# Editing a nanobody against the flagellar protein FliS

The target was FliS from Actinomycetota, a member of a family of chaperones for flagellin. The site lay mostly on helices, where a patch rich in leucine, isoleucine and methionine bordered charged and polar side chains.

Target sequence: MTAAHLRDRYLQDSINTASPARLLVMLYDRLILDLTQGEEALREGDRDAAHERITHAQEIVLELRVTLDLEAWDGAPGLANLYGFILTELIGANIAKSPERVAGCRTLLEPLRDAWREAAVAAK

Starting nanobody sequence: QLQLVESGGGLVQAGGSLRLSCTASGSTRSMGWFRQGPGKEREFVAYIYIRLGIIYYADSVKGRFTISRDNAKNTLYLQMNSLKSEDTAVYYCAAQSESYNSELVWGKGTRVTVSS

Backbone model:
């Protein structure tokens, strides 16, 4: 009963309230969508679609990494290292045409998006 | 520091069109439009992540509103077509300049009134 209305409330908060955390969640949602569609394209053998989605995902991760202030909070260096790993892994996954490696990157990023969602709800 | 100046609001009949502008005093990484109708909370309208080419629209405006940007003028536009009375609101420009974690900078808003 309450779980469904909590999901609806989070979605409404994400759409209707502008905060840095919510805007970051929107950017992560696109990143995860690109990886999901890139993975599916690889499993279907559509190399052009996979390349387009994976490359756009790499652009998002690179932009997130180069704009990250390593001194803004104590988790920032670890996040920068994760972004670096994901950039390298996506290059390799695209060359090897490995949907499993793309999915691995998505799996690492989804908890971060969820954490940003929690921060967006907790923000006053 | 960063300043945002909106313009283009006004009175328009339902079904009509209007274009809003927002000029930023400095560089921005992302920009967008929010609105606050009478007695309502501020709500998302449209947002762009400039270098990434990522654009989002609220479901209520999809197909009627188009966001675009003139990078040379550091100006964001909102083309509003097929306007409805529900679109009546003060429209605010917002932007992030430093990172995707930074606080939003807000303009003072421009009023749009849609008469039926």
């Amino acid at each position: 009963m309450t779980a469904a209305h909590l999901r609806d409330r989070y979605l409404q908060d994400s759409i209707n309230t502008a905060s840095p955390a919510r805007l970051l969640v929107m950017l992560y949602d696109r990143l995860i969508l690109d990886l999901t569609q890139g993975e599916e394209a690889l499993r279907e053998g559509d190399r052009d679609a996979a390349h387009e989605r994976i490359t756009h995902a790499q652009e998002i991760v690179l932009e997130l990494r180069v704009t990250l202030d390593l001194e803004a909070w104590d988790g920032a260096p670890g996040l920068a290292n994760l972004y670096g790993f994901i950039l390298t892994e996506l290059i390799g996954a695209n060359i090897a045409k490995s949907p499993e490696r793309v999915a691995g990157c998505r799996t690492l990023l989804e908890p971060l998006r969820d954490a940003w969602r929690e921060a967006a709800v907790a923000a006053k | 520091q960063l300043q945002l100046v909106e313009s283009g609001g006004g009175l328009v009949q339902a079904g009509g069109s209007l274009r809003l502008s927002c000029t930023a005093s400095g560089s921005t990484r992302s920009m967008g439009w929010f609105r606050q109708g009478p007695g309502k909370e501020r709500e998302f309208v449209a947002y762009i992540y400039i270098r990434l080419g990522i654009i989002y629209y609220a479901d209520s405006v999809k197909g009627r509103f188009t966001i675009s940007r003139d990078n040379a003028k550091n100006t964001l536009y909102l083309q509003m077509n097929s306007l409805k009375s529900e679109d009546t609101a003060v429209y605010y420009c917002a932007a992030q300049s430093e990172s995707y974690n930074s606080e939003l900078v807000w303009g003072k808003g421009t009023r749009v009134t849609v008469s039926s």

Residues are numbered sequentially along each chain, not by an antibody scheme. The target's nonpolar patch included L23, M26, L27, I60 and L64, with R30, H56, E63 and T67 around it. All structures and effects on binding were computed by a predictive model, and none was measured. Each trial edited the template, the best design so far, and its edits were carried forward only if they improved on it.

## Trial 1: Positions 47 and 56

The edits were Y to R at position 47 and Y to R at position 56. Binder Y47 had rested on target L23, while binder Y56 lay against target M26 and hydrogen-bonded to the backbone of M26 and R30. In silico, the pair lowered affinity sharply. No reliable complex emerged, perhaps because two positive charges suited this nonpolar surface poorly.

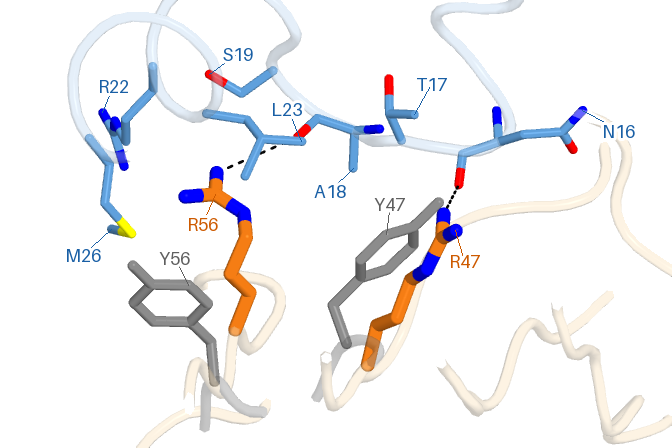
Y to R at positions 47 and 56, with old side chains in gray, new ones in orange, and target residues, including R22, L23 and M26, in blue. Only one of the repeated predictions is pictured each time, with dashes for its possible hydrogen bonds; the text follows the consensus of the predictions, so the two can differ.

## Trial 2: Positions 29 and 103

This trial combined R to N at position 29 with E to P at position 103. Binder R29 had formed a salt bridge with target E63 and touched T67, while binder E103 only grazed target P20. Relative to the template, the pair seemed to favor complex formation in the model, and both edits were kept.

Binder N29 merely brushed target E63 and T67, and binder P103 still only grazed target P20. Binder S99 also lost its contact with target T67. These sparser contacts did not explain the gain, and neither edit could be credited alone.

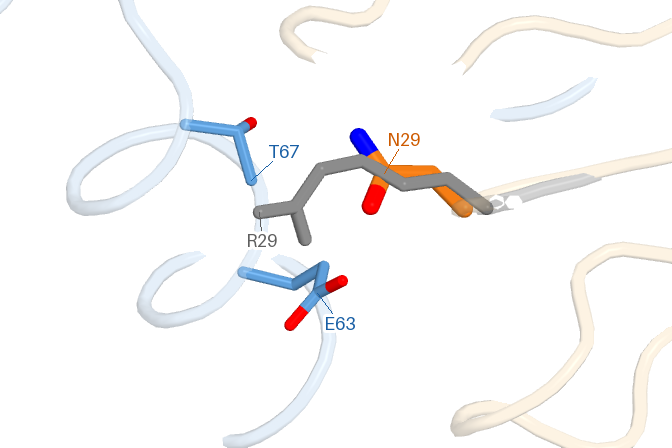
R to N at position 29, beside target E63 and T67.

## Trial 3: Positions 52 and 56

The new template received L to Y at position 52 and Y to W at position 56. Binder L52 had nestled against target E59, I60 and E63, with a backbone hydrogen bond to H56. Binder Y56 had touched target M26 and bonded to its backbone. The prediction suggested far poorer binding. The binder could not be placed with confidence, possibly because one or both larger side chains crowded the helices.

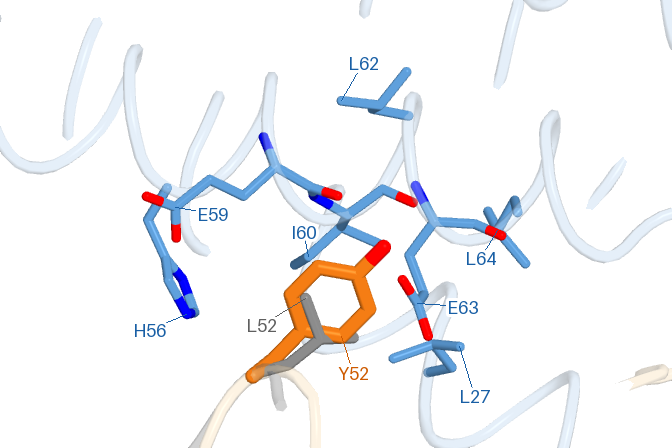
L to Y at position 52, laid onto the template's pose near target H56, E59, I60 and E63.

## Trial 4: Position 100

The single edit was Y to P at position 100. The tyrosine had spanned target L27, E63, L64 and T67 and hydrogen-bonded to E63. The predicted change in binding was a large decrease, with no dependable bound structure. Proline lacks the reach and hydroxyl of tyrosine, and its constrained backbone may also have distorted the binder's loop.

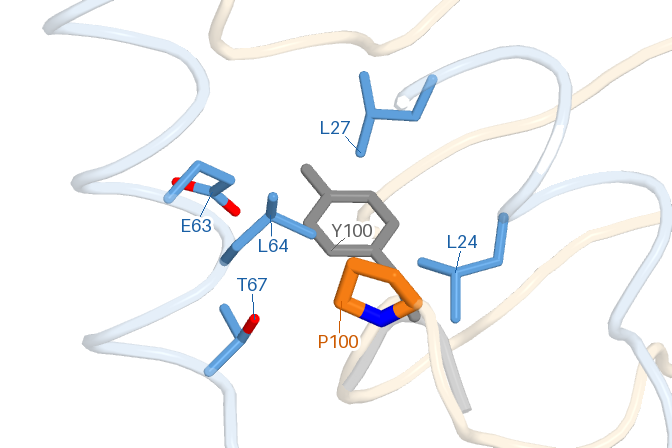
Y to P at position 100, with target L27, E63, L64 and T67.

## Trial 5: Positions 49 and 102

Here Y to I at position 49 accompanied S to I at position 102. Binder Y49 had hydrogen-bonded to the backbone of target L23 and leaned on L27, while binder S102 skimmed target P20. With both edits, affinity was expected to fall steeply. The model found no convincing arrangement. Isoleucine cannot replace the tyrosine's hydrogen bond, a plausible cause, although added bulk at position 102 may have contributed.

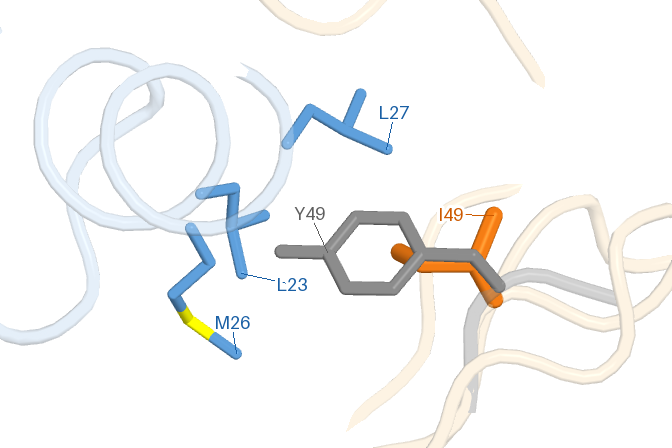
Y to I at position 49, near target L23, M26 and L27.

## Trial 6: Positions 29 and 52

The edits were N to S at position 29 and L to V at position 52. Binder N29 had lightly touched target E63 and T67, and binder L52 had engaged target H56, E59, I60 and E63. In silico, the pair lowered affinity.

Binder S29 made no lasting contact. Binder V52 kept target I60 and E63 but lost E59 and the hydrogen bond to H56, while binder R51 settled against target E63. The shorter, β-branched valine probably filled this spot less well, though its effect was not isolated.

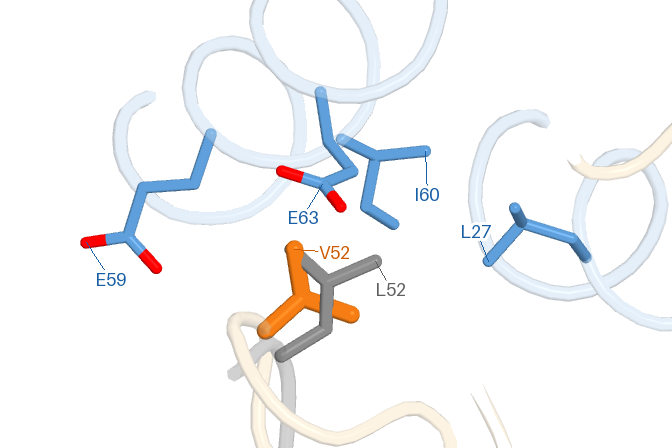
L to V at position 52, beside target E59, I60 and E63.

## Trial 7: Positions 47 and 51

This trial paired Y to L at position 47 with R to H at position 51. Binder Y47 had contacted target L23, and binder R51 had formed a salt bridge with target E63. Relative to the template, the pair seemed to strongly disfavor the modelled complex. No trustworthy pose remained. Histidine, short and mostly neutral, probably could not sustain the salt bridge, and leucine may have covered target L23 less well.

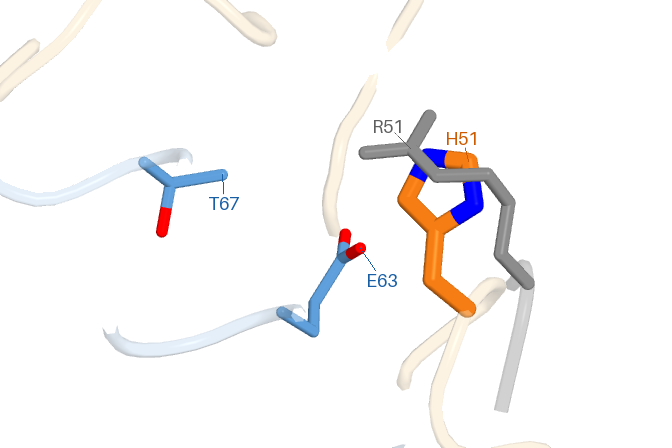
R to H at position 51, superimposed on the template's pose with target E63 and T67.

## Trial 8: Position 100

The edit Y to V at position 100 replaced the ring that lay across target L27, E63, L64 and T67. The calculation suggested poorer binding. Valine still touched the first three but lost T67 and the hydrogen bond to E63. Binder S99 and L104 gained contacts with target T67 and A18, respectively. A small nonpolar side chain apparently preserved the pose, unlike proline, while doing only part of tyrosine's work.

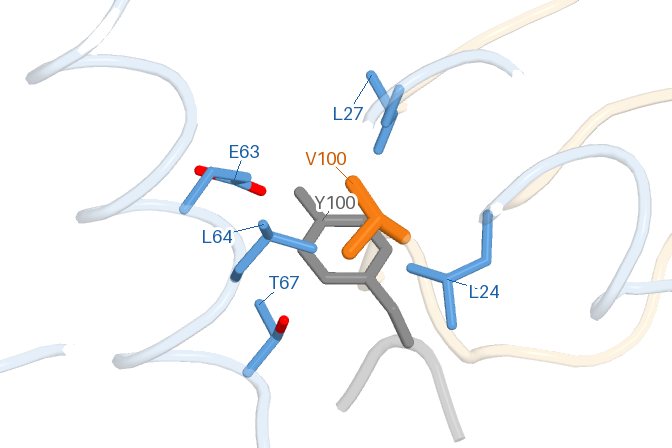
Y to V at position 100, among target L27, E63, L64 and T67.

## Trial 9: Positions 56 and 100

The edits were Y to Q at position 56 and Y to F at position 100. Besides their nonpolar contacts, these tyrosines had hydrogen-bonded to the target's M26 backbone and E63, respectively. The computed effect on binding was a decrease.

Binder Q56 stayed against target M26, and binder F100 covered target L24, L27, L64 and T67. Binder Y47 and S99 picked up target M26 and T67, respectively. Both hydrogen bonds were gone, however, and the extra contacts apparently did not compensate.

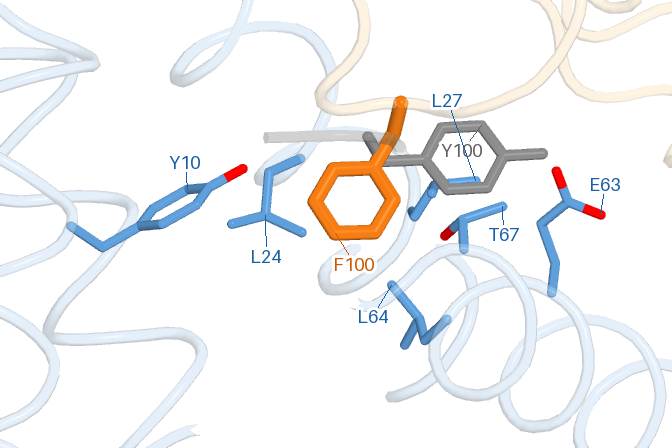
Y to F at position 100, with target L24, L27, E63, L64 and T67.

## Trial 10: Positions 49 and 54

Next came Y to L at position 49 and I to T at position 54. Binder Y49 had linked the target's L23 backbone and L27, while binder I54 sat against target R30, H56 and I60. For a binder carrying both, affinity was predicted to fall greatly. No credible complex formed. The missing tyrosine hydroxyl, the reduced nonpolar surface at position 54, or both could have been responsible.

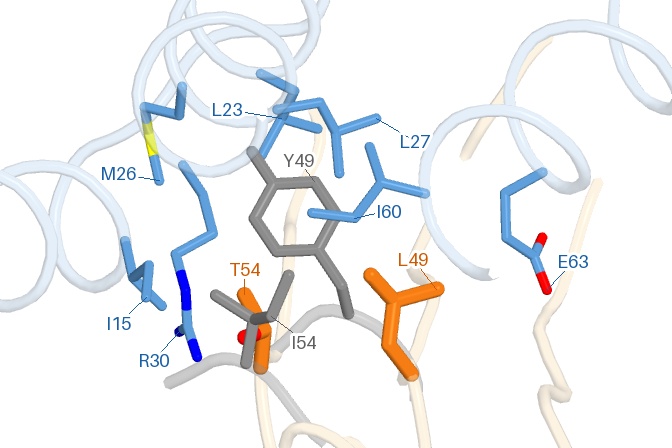
Y to L at position 49 and I to T at position 54, near target L23, L27, R30 and I60.

## Trial 11: Positions 101 and 104

This trial joined N to M at position 101 with L to H at position 104. Binder N101 had faint contacts with target P20, L24, L68, W73 and W116, and binder L104 rested on target P20 and L23. In silico, affinity dropped sharply, and the binder's placement became uncertain. Methionine may have lacked room, or polar histidine may have suited the nonpolar patch poorly.

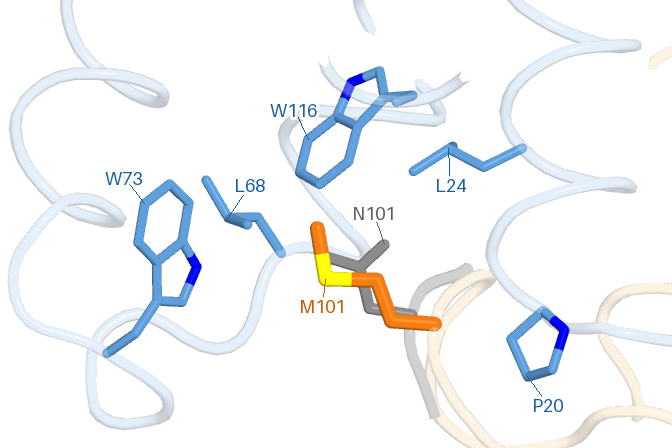
N to M at position 101, with target P20, L24, L68, W73 and W116.

## Trial 12: Positions 49 and 104

The edits were Y to K at position 49 and L to S at position 104. Both old residues had engaged target L23, with the tyrosine also reaching L27 and the leucine P20. Compared with the template, the pair was predicted to heavily disfavor complex formation. No pose was well supported. A charge and a small polar group were probably poor partners for this hydrophobic stretch.

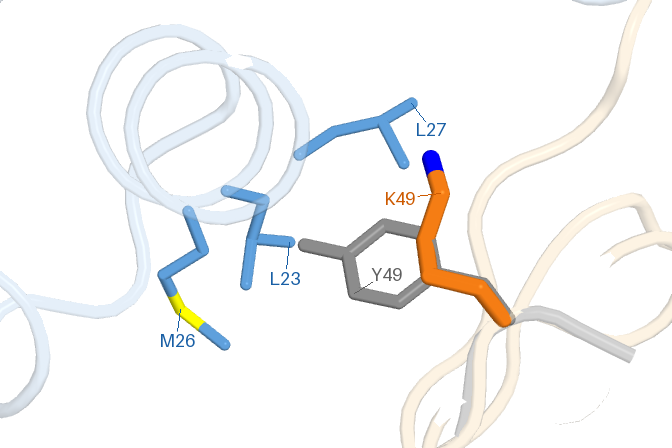
Y to K at position 49, overlaid on the template's pose beside target L23, M26 and L27.

## Trial 13: Position 51

The lone edit, R to Y at position 51, replaced the salt-bridge partner of target E63. Modelling suggested much poorer binding and gave no reliable pose. Because nothing else changed, the loss traced to this position, most likely because a neutral ring could not pair with the carboxylate as arginine had.

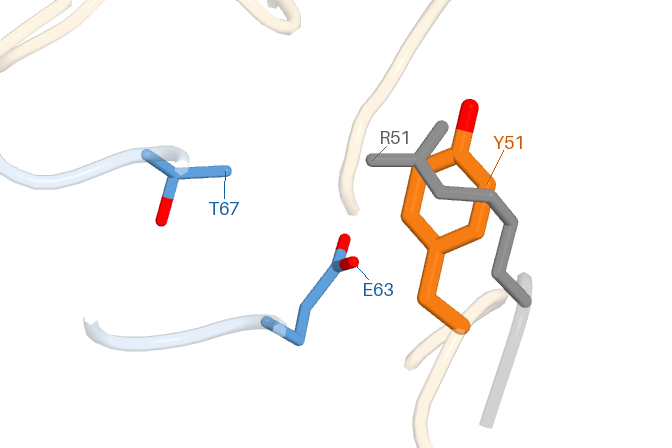
R to Y at position 51, laid onto the template's pose near target E63 and T67.

## Trial 14: Positions 51 and 52

Here R to I at position 51 came with L to D at position 52. Both old residues had contacted target E63, and the leucine also met H56, E59 and I60. The predicted change in binding was a steep decrease, without a well-defined complex. Removing a positive charge while adding a negative one near two target glutamates plausibly turned attraction into repulsion.

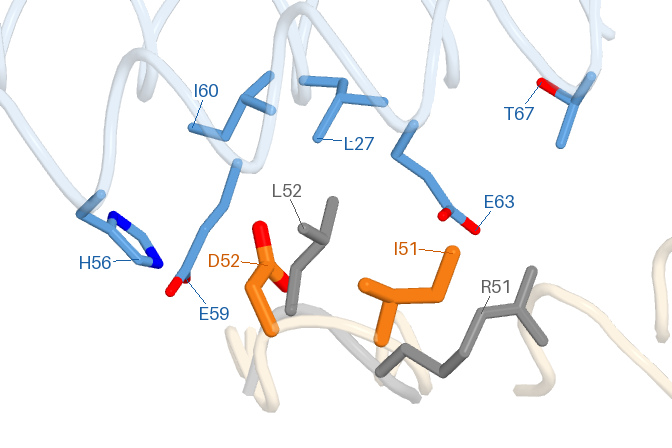
R to I at position 51 and L to D at position 52, placed on the template's pose with target H56, E59, I60 and E63.

## Trial 15: Position 56

The edit was Y to M at position 56, where tyrosine had lain on target M26 and hydrogen-bonded to its backbone. With methionine there, affinity was expected to fall. The nonpolar contact survived, but that hydrogen bond disappeared, as did the one between binder L52 and target H56. The tyrosine may therefore have helped to position the neighboring stretch of the binder.

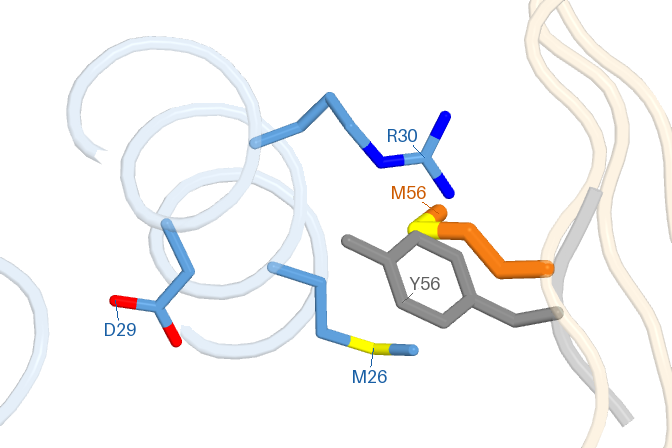
Y to M at position 56, beside target M26, D29 and R30.

## Trial 16: Positions 96 and 104

The edits were Q to F at position 96 and L to K at position 104. Binder Q96 had scarcely reached target P20 and L23, whereas binder L104 lay against both. In silico, the pair greatly lowered affinity and left no convincing pose. Lysine's charge beside these nonpolar residues was a likely cause, although this trial alone could not separate the edits.

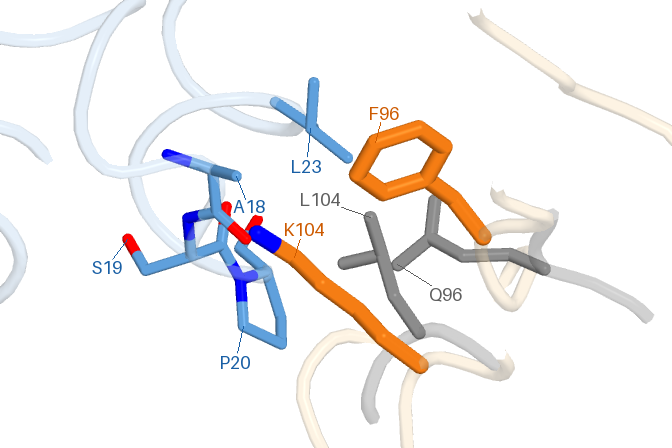
Q to F at position 96 and L to K at position 104, overlaid on the template's pose near target S19, P20 and L23.

## Trial 17: Position 96

The edit Q to F at position 96 was then made alone, replacing the glutamine that skimmed target P20 and L23. Relative to the template, it seemed to favor the modelled complex, and it was carried forward.

Binder F96 pressed against both residues, and binder F34 gained a contact with target S19. The ring probably supplied nonpolar surface that glutamine lacked. This result also implicated the lysine at position 104 in the previous trial's loss.

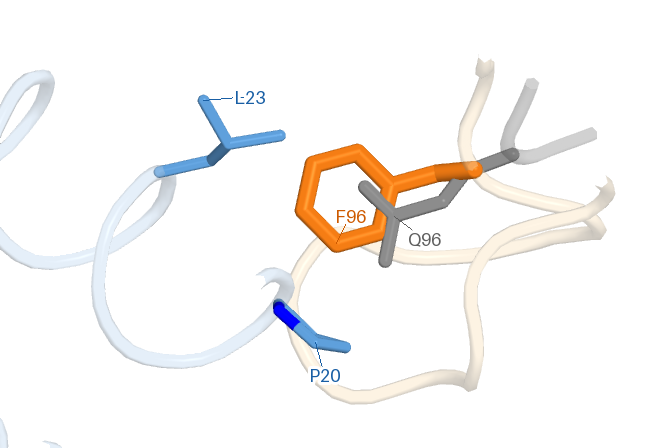
Q to F at position 96, with target P20 and L23.

## Trial 18: Position 100

The updated template received Y to D at position 100. Here the tyrosine had covered target L27, E63 and L64 and hydrogen-bonded to E63. The prediction suggested far poorer binding, with no dependable complex. Aspartate would have brought a negative charge close to the target's leucines and E63, probably adding repulsion to the loss of hydrophobic contact.

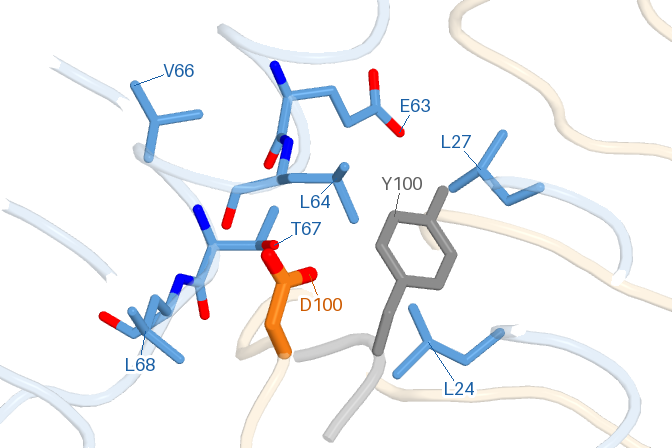
Y to D at position 100, superimposed on the template's pose with target L27, E63, L64 and T67.

## What the predictions favored

The best design came from trial 17 and carried R to N at position 29, Q to F at position 96 and E to P at position 103. Its predicted binding was far better than that of the starting design, and its interface was modelled with moderate confidence.

Final nanobody sequence: QLQLVESGGGLVQAGGSLRLSCTASGSTNSMGWFRQGPGKEREFVAYIYIRLGIIYYADSVKGRFTISRDNAKNTLYLQMNSLKSEDTAVYYCAAFSESYNSPLVWGKGTRVTVSS

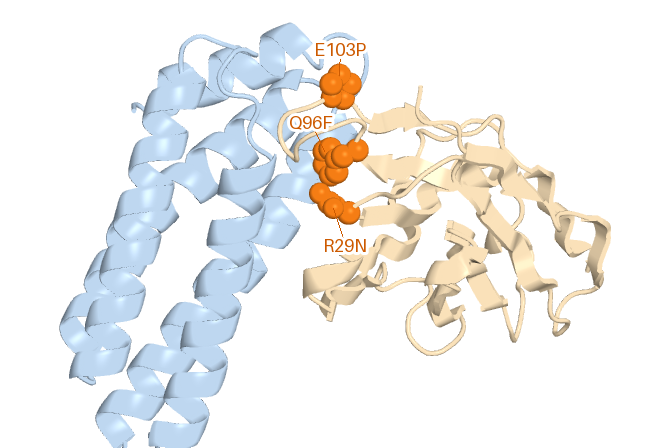
The whole final complex, with the target in pale blue, the binder in pale orange and side chains that differ from the start as orange spheres.

Over target P20 and L23, the predictions favored hydrophobic cover from binder F96 and L104, with binder F34, F44 and Y47 also meeting L23. They favored tyrosines that combined nonpolar contact with a hydrogen bond: binder Y100 to target E63, and binder Y49 and Y56 to the target backbone at L23 and M26. Around target I60 and E63, they preferred a positive arginine at binder position 51 and aliphatic side chains at 52 and 54. The evidence was firmest for positions 51, 56, 96 and 100, each of which was edited alone.

The predictions argued against charged or small polar side chains on the hydrophobic patch, acidic ones near target E59 and E63, and proline at binder position 100. They also disfavored designs that resized binder L52 or gave up the tyrosines' hydrogen bonds, even when much of the nonpolar contact remained.